How to Read a Binding Site: Questions on a Minibinder for a DUF5675 Domain

A phenylalanine sits on a helix of this target, its flat, greasy ring part of the binding site. A lysine follows it in the chain, and an arginine lies a little further on. The rest of the site is mostly loop, mixing hydrophobic residues with more positive charge. A binder here has to satisfy both characters. The target is a DUF5675 domain-containing protein from a Bacteroidota bacterium, and the binder is a minibinder of 92 residues.

Target sequence: MELFLLRRYHSLGTNGEIYHEGRPVVKTIELPWRCNLKSVSCIPEGSYPLGIRITEARGKHLEVMNVRNRSHILFHAGNEVFKDLRGCIAPVSHHVRPGVGSFSRDALAELEALVFPVLEGKGEVMLHVCDEEEW
Starting binder sequence: MKEKLTLETLQEIYDPFEEFVEENKNENIDDEEIVEAFSKYLSDEQMELFRKKIEELMKEIKELYGDVDPEIFFRILFILLLPFFIEIIKKQ

Structure prediction before any mutation:
Amino acid sequence: MELFLLRRYHSLGTNGEIYHEGRPVVKTIELPWRCNLKSVSCIPEGSYPLGIRITEARGKHLEVMNVRNRSHILFHAGNEVFKDLRGCIAPVSHHVRPGVGSFSRDALAELEALVFPVLEGKGEVMLHVCDEEEW
Amino acid sequence: MKEKLTLETLQEIYDPFEEFVEENKNENIDDEEIVEAFSKYLSDEQMELFRKKIEELMKEIKELYGDVDPEIFFRILFILLLPFFIEIIKKQ
Repeated sequence: MELFLLRRYHSLGTNGEIYHEGRPVVKTIELPWRCNLKSVSCIPEGSYPLGIRITEARGKHLEVMNVRNRSHILFHAGNEVFKDLRGCIAPVSHHVRPGVGSFSRDALAELEALVFPVLEGKGEVMLHVCDEEEW
Repeated sequence: MKEKLTLETLQEIYDPFEEFVEENKNENIDDEEIVEAFSKYLSDEQMELFRKKIEELMKEIKELYGDVDPEIFFRILFILLLPFFIEIIKKQ
């Protein structure tokens, strides 16, 4: 399974959309690009395998694996990047403005419904993170 | 410039601020603590520009986000200041 996250970079956040087979799946919000600094930056552009991360405190999440100098980059719910994110990716149903979305829990559920069955079936899922303007 | 600023140095300076933001919001951290943390990496001219940038950003954050909790305010302030330091790193 190949997923394409096409992003647009803004001073107050990074807004994107995930595509599967040329069709939109969910929108996303992330922190602004800050040179991959931990806790304050979105992750670099590149191709990353997705995995499942399970913790007792937070349960089951999609993880973006093999991000250089980063760990525990998850997809999780959040509607406001400065309050809710420390480098993870928040699926959202709508973009309100740069770094702000709405109905993140619903969007996360849609993404998980697509991806978890493939990973649990031992399939590979790749996330390709790209600048929309270079696509 | 006094000492050379790097991305690694930015991370080392930022990590204590992020820990402060996450632990408790009632501590008396302010813009002077941010300025002091960078004092050995900036020239007097760069320090003047930095103080001016802080003042501008504090106004913008208040206009855009209203009265947010101090920990969120300083987190936004620091994230918006990072481009200033990244430009210094590129020009060294």

The phenylalanine is F82, the lysine K83 and the arginine R86. Every structure and every outcome below is computed, not measured, so whether any of these designs really binds is unknown. Each design changes the working design, which is replaced only when a new one is predicted to bind better. Try to guess each answer before reading it.

Q: Does I79K improve predicted binding to the target?

A: No, it is predicted to make binding far worse, and the working design stays. I79 is on the binder's helix 4, where it packs against the target's P32, R34, V40 and F82, and its backbone hydrogen-bonds to R34. With K79 the model gives no reliable placement, so no new contacts can be read. A likely reason is charge: lysine brings a positive group to a hydrophobic spot that also holds the target's R34.

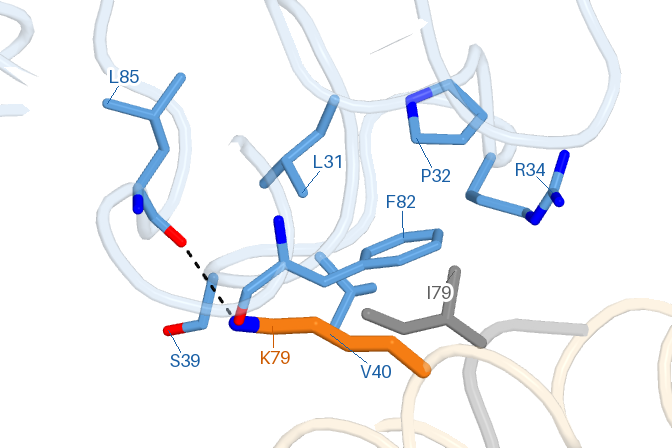
Close-up of I79K, with the old side chain gray, the new one orange and target residues, including P32, R34, V40 and F82, in blue. Dashes in these pictures mark polar contacts in a single prediction; some don't hold up in repeat predictions, and the text doesn't count them.

Q: Is predicted binding gained or reduced with R75T?

A: Reduced, by a large margin, so R75 stays. On the binder's helix 4, the R75 side chain hydrogen-bonds to the target's backbone at S39, F82 and L85 and lies against R86, despite the like charge there. T75 keeps only R86, through packing and a hydrogen bond. Threonine is much shorter, which probably explains the lost reach.

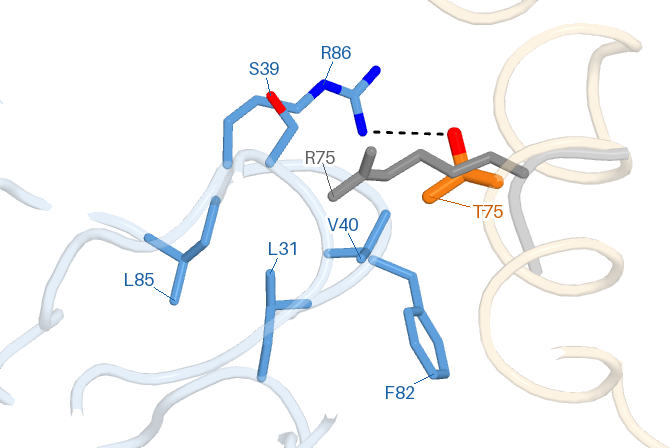
Close-up of R75T, with the target's S39, F82, L85 and R86 among the residues drawn.

Q: Say what Y14F + E18D + R75Y + I86V does to the predicted interaction with the target.

A: It loosens it greatly, and none of the four mutations is kept. On the binder's helix 1, Y14 had packed on the target's V40 and E18 had formed a salt bridge with R86; on helix 4, I86 had packed on R34 and C35. F14, D18 and V86 hold no lasting contact with the target. Y75 keeps a hydrogen bond to the backbone of S39 and packs on F82 and R86. Elsewhere, the binder's L7 loses C35 and Q11 loses K38. The smaller side chains of D18 and V86 may reach less well, but the design cannot say which mutation matters most.

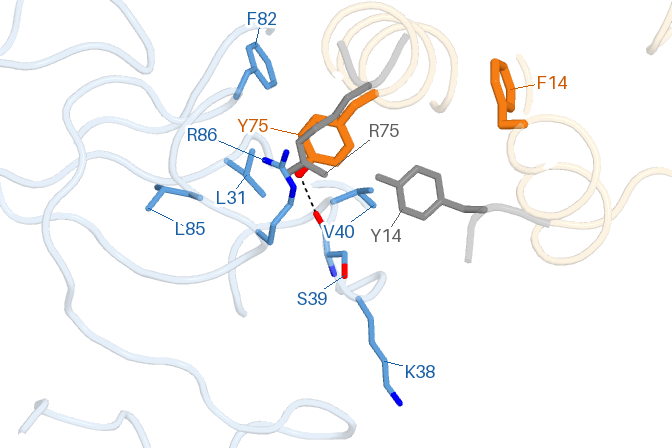
Close-up of R75Y and Y14F, with the target's V40, F82 and R86 among the residues drawn.

Q: Does Y14M improve predicted binding to the target?

A: No, it is roughly neutral, and the working design keeps Y14. On the binder's helix 1, Y14 packs on the target's V40, and M14 does the same. Both side chains are large and can make hydrophobic contact, so this spot probably does not depend on an aromatic ring.

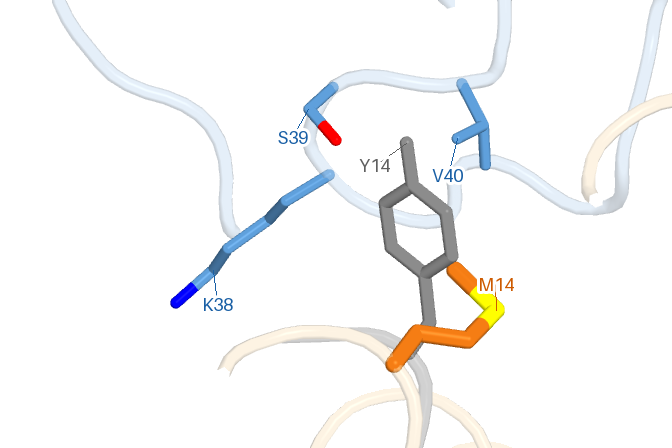
Close-up of Y14M, with the target's K38, S39 and V40 drawn.

Q: Is predicted binding gained or reduced with R75S?

A: Reduced, and heavily; R75 remains. The long arginine on the binder's helix 4 had hydrogen-bonded to the target's backbone at S39, F82 and L85 and packed on R86. S75 makes only a marginal contact with R86. Serine's small size is the likely problem, since it cannot span the distance arginine covers.

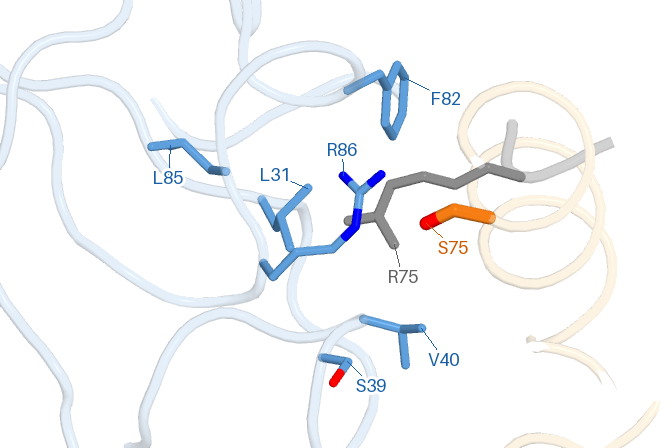
Close-up of R75S, with the target's S39, F82, L85 and R86 among the residues drawn.

Q: Say what L10E + Q11N + E18D + I76M does to the predicted interaction with the target.

A: It loosens it by a wide margin, and the working design is unchanged. On the binder's helix 1, L10 had packed on the target's L37, Q11 had packed on L37 and K38 and hydrogen-bonded to the K38 backbone, and E18 had paired with R86. On helix 4, I76 had packed on F82. The new arrangement is too uncertain to read. L10E, which sets a charge against a hydrophobic leucine, may contribute, but the four mutations are not separated.

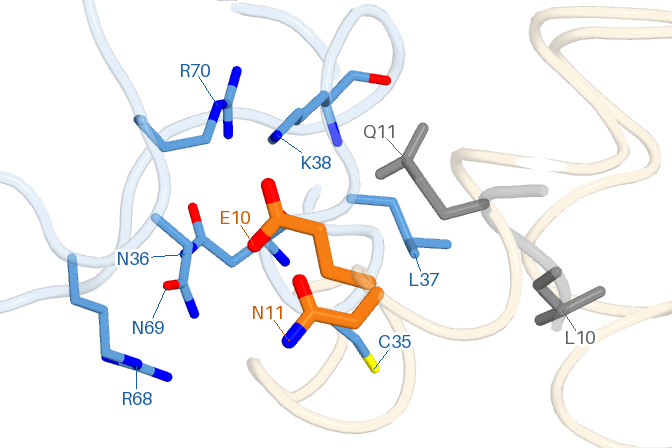
Close-up of L10E and Q11N, the new design laid onto the earlier design's pose, with the target's L37 and K38 among the residues drawn.

Q: Does L7G + V21F + L64H + L80E improve predicted binding to the target?

A: No, binding is predicted to be far worse, and all four mutations are dropped. Before them, the binder's L7 on helix 1 packed on the target's C35, and L80 on helix 4 packed on L12. L64 on helix 3 made only slight contact with L12, and V21 on helix 1 had no lasting contact. Afterwards the model cannot place the binder dependably. Glutamate at 80 puts charge where a hydrophobic contact had been, a plausible but unproven part of the loss.

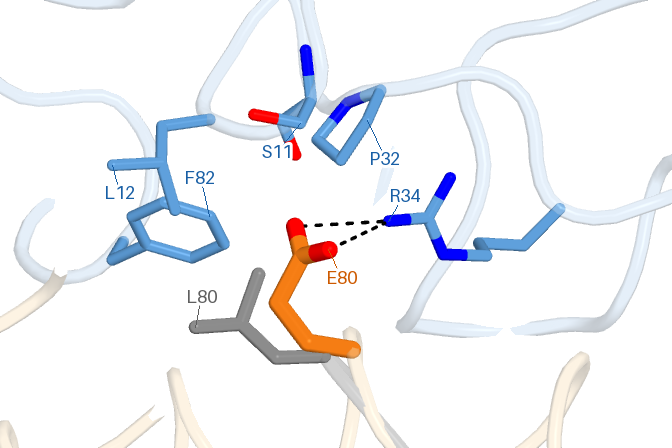
Close-up of L80E, with the target's S11, L12, P32, R34 and F82 drawn.

Q: Is predicted binding gained or reduced with I79L?

A: Reduced, again by a large margin, so I79 stays. L79 keeps the backbone hydrogen bond to the target's R34 and the packing on V40 and F82, but loses the packing on P32 and R34. Leucine and isoleucine are equally greasy and equal in size, so the shape of the side chain probably matters at this position on the binder's helix 4.

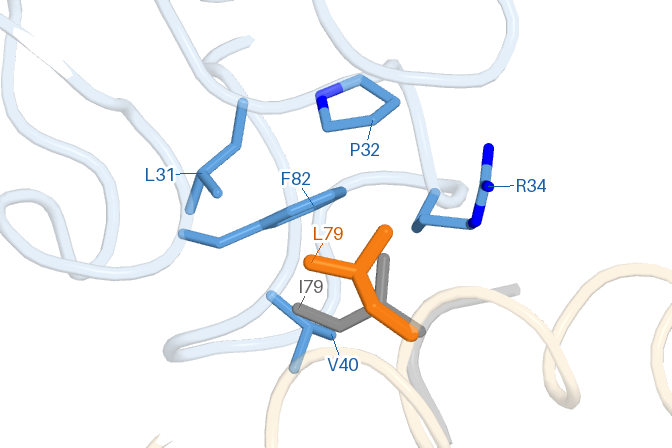
Close-up of I79L, with the target's P32, R34, V40 and F82 among the residues drawn.

Q: Say what R75M does to the predicted interaction with the target.

A: Nothing notable; the interaction is expected to hold, and the working design keeps R75. The arginine's hydrogen bonds to the target's backbone at S39, F82 and L85 disappear, but M75 packs on L31, F82 and R86. Methionine is long and hydrophobic, so its packing probably makes up for the missing hydrogen bonds.

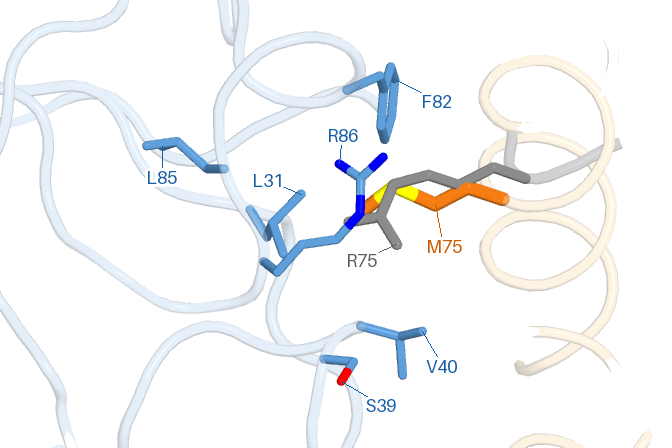
Close-up of R75M, with the target's L31, F82 and R86 among the residues drawn.

Q: Does L7W + Q11H + E18I + I86Q improve predicted binding to the target?

A: No, it is predicted to make binding far worse, and nothing is carried forward. W7 keeps the target's C35 and adds L37, while H11 keeps L37 but loses K38. I18 gives up the salt bridge with R86, though the binder's E71 forms one instead. Q86 makes only slight contact with C35, where I86 had packed on both R34 and C35. Swapping a hydrophobic side chain for a polar one at 86 may hurt, but the mutations came together.

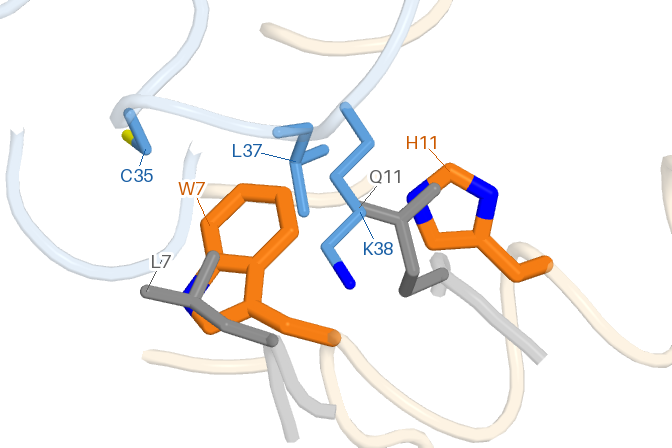
Close-up of Q11H and L7W, with the target's C35, L37 and K38 drawn.

Q: Is predicted binding gained or reduced with L10F?

A: Reduced, and by a lot; L10 stays. F10, on the binder's helix 1, still packs on the target's L37, just as L10 does. The losses are nearby: Q11 no longer hydrogen-bonds to the K38 backbone, and L82 no longer packs on V40. Phenylalanine is bulkier than leucine, so it may be disturbing its neighbours.

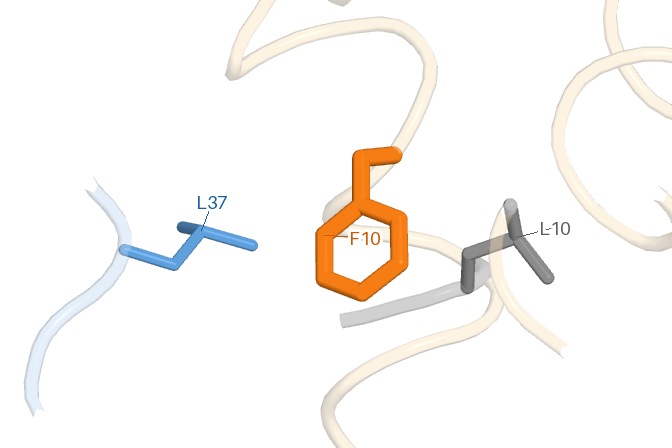
Close-up of L10F, the old binder laid onto the new pose, with the target's L37 drawn.

Q: Say what I86L does to the predicted interaction with the target.

A: It loosens the interaction severely, so I86 remains. Near the end of the binder's helix 4, I86 packs on the target's R34 and C35; L86 has no lasting contact with the target. The two side chains match in size and greasiness, so their different shapes are a possible reason.

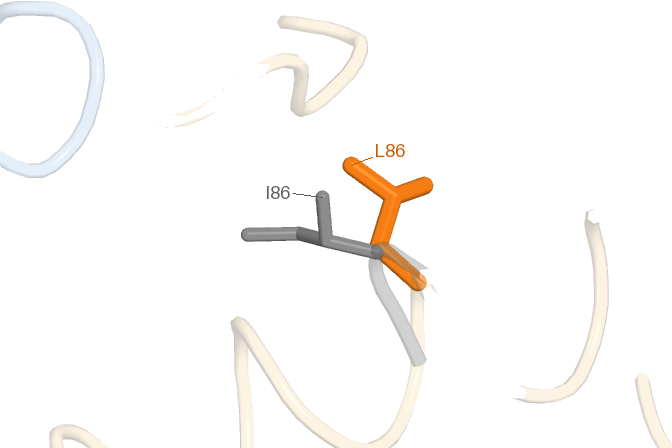
Close-up of I86L, the old binder laid onto the new pose, with no target residue close enough to be drawn.

Q: Does L80I improve predicted binding to the target?

A: No, binding is predicted to be much worse, and L80 stays. Yet I80, on the binder's helix 4, still packs on the target's L12, and the binder's E71 even gains a salt bridge with R86. The contacts do not explain this result.

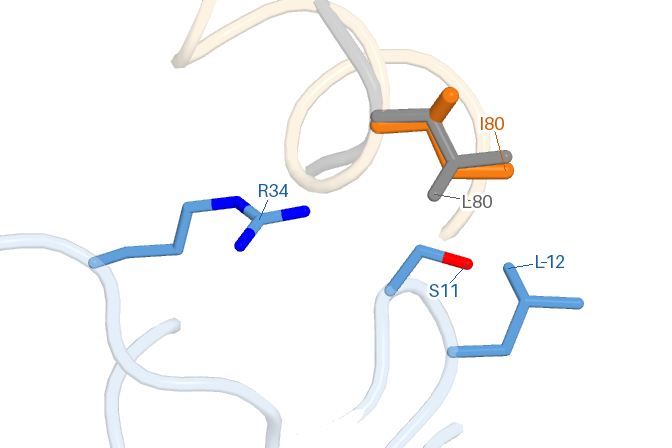
Close-up of L80I, with the target's S11, L12 and R34 drawn.

Q: Is predicted binding gained or reduced with Y14H + E22Y + R75N + I79L?

A: Reduced, by a large margin, and the working design is untouched. Y14 had packed on the target's V40, E22 had paired with R86, R75 had hydrogen-bonded to the backbone of S39, F82 and L85, and I79 had packed on P32, R34, V40 and F82. None of the replacements can be placed with confidence. I79L is predicted to be very harmful alone, so it probably contributes here.

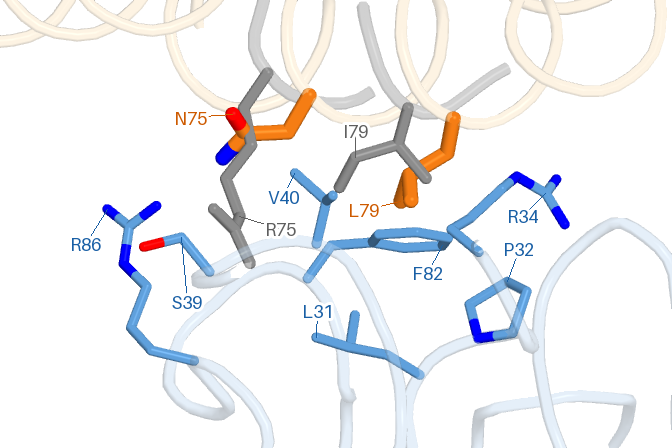
Close-up of I79L and R75N, with the target's P32, R34, V40, F82 and R86 among the residues drawn.

Q: Say what Q11W + R75D + I79V + I86T does to the predicted interaction with the target.

A: It loosens it greatly, and all four mutations are set aside. They replace Q11, which held the target's L37 and K38; R75, which reached S39, F82, L85 and R86; I79, which packed on P32, R34, V40 and F82; and I86, which packed on R34 and C35. The new contacts cannot be read reliably. T86 puts a more polar side chain in a packing position, which may hurt, but the blame cannot be divided.

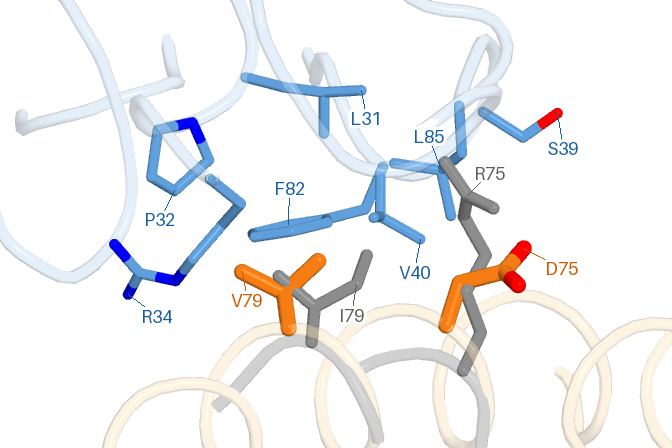
Close-up of I79V and R75D, with the target's P32, R34, V40 and F82 among the residues drawn.

Q: Does L64V + Y65L + R75Y + I76L improve predicted binding to the target?

A: No, it is predicted to be far worse, and the working design stands. On the binder's helix 3, Y65 had packed on the target's F82 and L64 had grazed L12. On helix 4, I76 had packed on F82, and R75 had hydrogen-bonded to nearby backbone. The new pose is too unsure to show what replaces them. Y65L removes an aromatic ring beside F82, one possible factor among four.

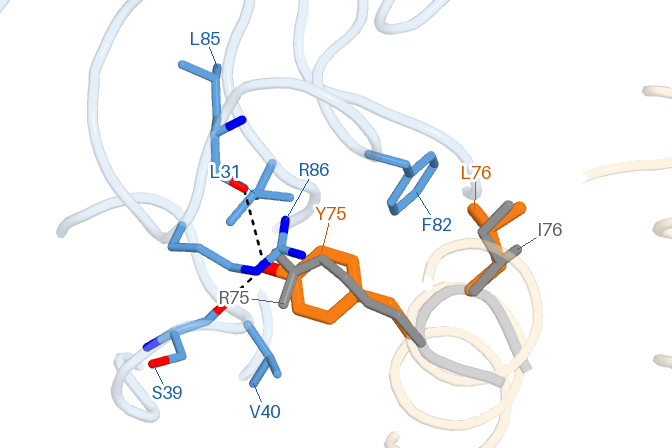
Close-up of R75Y and I76L, with the target's S39, F82, L85 and R86 among the residues drawn.

Q: Is predicted binding gained or reduced with I79V?

A: Gained, plainly, and V79 is carried forward into a new working design. V79 keeps all the old contacts: packing on the target's P32, R34, V40 and F82, and the backbone hydrogen bond to R34. Around it, the binder's Y65 moves from F82 to L12, R75 loses its hydrogen bonds to the backbone of S39 and L85, and E71 gains a salt bridge with R86. That new pairing of opposite charges may help.

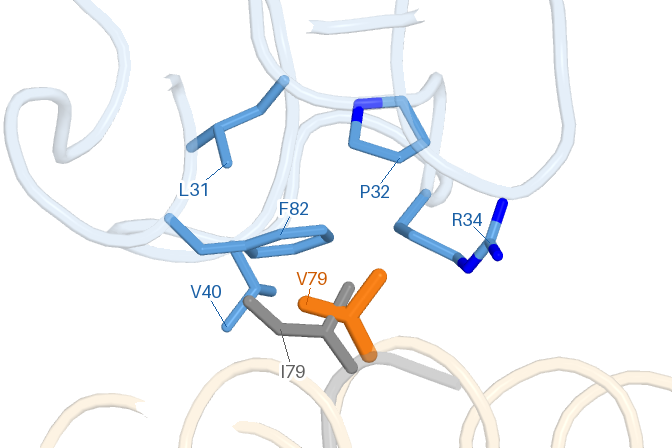
Close-up of I79V, with the target's P32, R34, V40 and F82 among the residues drawn.

Q: Say what D30A + E33L + Y65F + I72L, added to the design carrying V79, does to the predicted interaction with the target.

A: It tightens the interaction, again plainly, and all four mutations are kept. F65, on the binder's helix 3, packs on the target's L12 and F82, where Y65 had only L12. L72, on helix 4, packs on F82 and K83, where I72 had only K83. The binder's E18 also gains a hydrogen bond to S39. Positions 30 and 33 have no lasting target contact before or after. More hydrophobic packing around F82 is a reasonable explanation, but no single mutation can claim the credit.

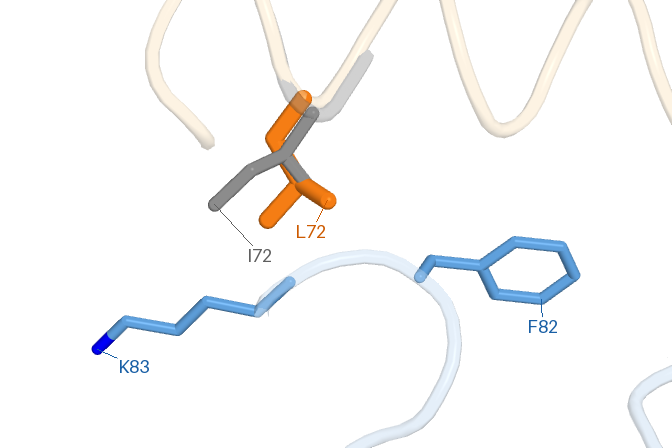
Close-up of I72L, with the target's F82 and K83 drawn.

This last design is the best overall, carrying I79V + D30A + E33L + Y65F + I72L, and it is predicted to bind far better than the starting design.

Final binder sequence: MKEKLTLETLQEIYDPFEEFVEENKNENIADELIVEAFSKYLSDEQMELFRKKIEELMKEIKELFGDVDPELFFRILFVLLLPFFIEIIKKQ

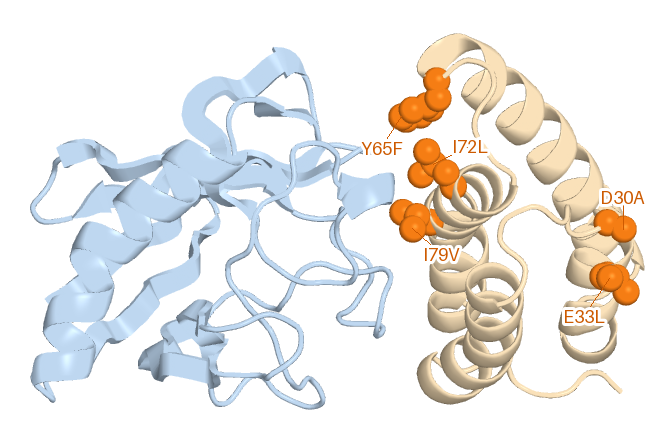
The whole final complex, target in pale blue and binder in pale orange, with side chains that differ from the start shown as orange spheres.

What does this target want from a binder? The predictions favor a hydrophobic face on helix 4, supported by helices 1 and 3. Position 79 is the clearest case: valine is favored over isoleucine, while leucine and lysine are each far worse alone. Its neighbours are also particular. Position 80 favors leucine over isoleucine, and position 86 favors isoleucine over leucine, so equal greasiness does not make two side chains interchangeable.

The target's F82 is met by F65, L72, I76 and V79 in the final design. An aromatic residue at 65 and leucine at 72 look favorable, though both arrived in a group. On helix 1, position 10 favors leucine over the bulkier phenylalanine, facing the target's L37. Position 14 is more tolerant, with tyrosine and methionine about equal against V40.

Position 75 wants length: arginine and methionine are predicted to be about equal, while serine and threonine are far worse. For the target's R86, an acidic partner makes sense, and E71 fills that role in the final design. E18 is best left alone for now, since aspartate and isoleucine there appear only in failing groups.

The predictions advise against charge at 79, short side chains at 75, and swaps at 80 or 86 made on the assumption that similar residues behave alike.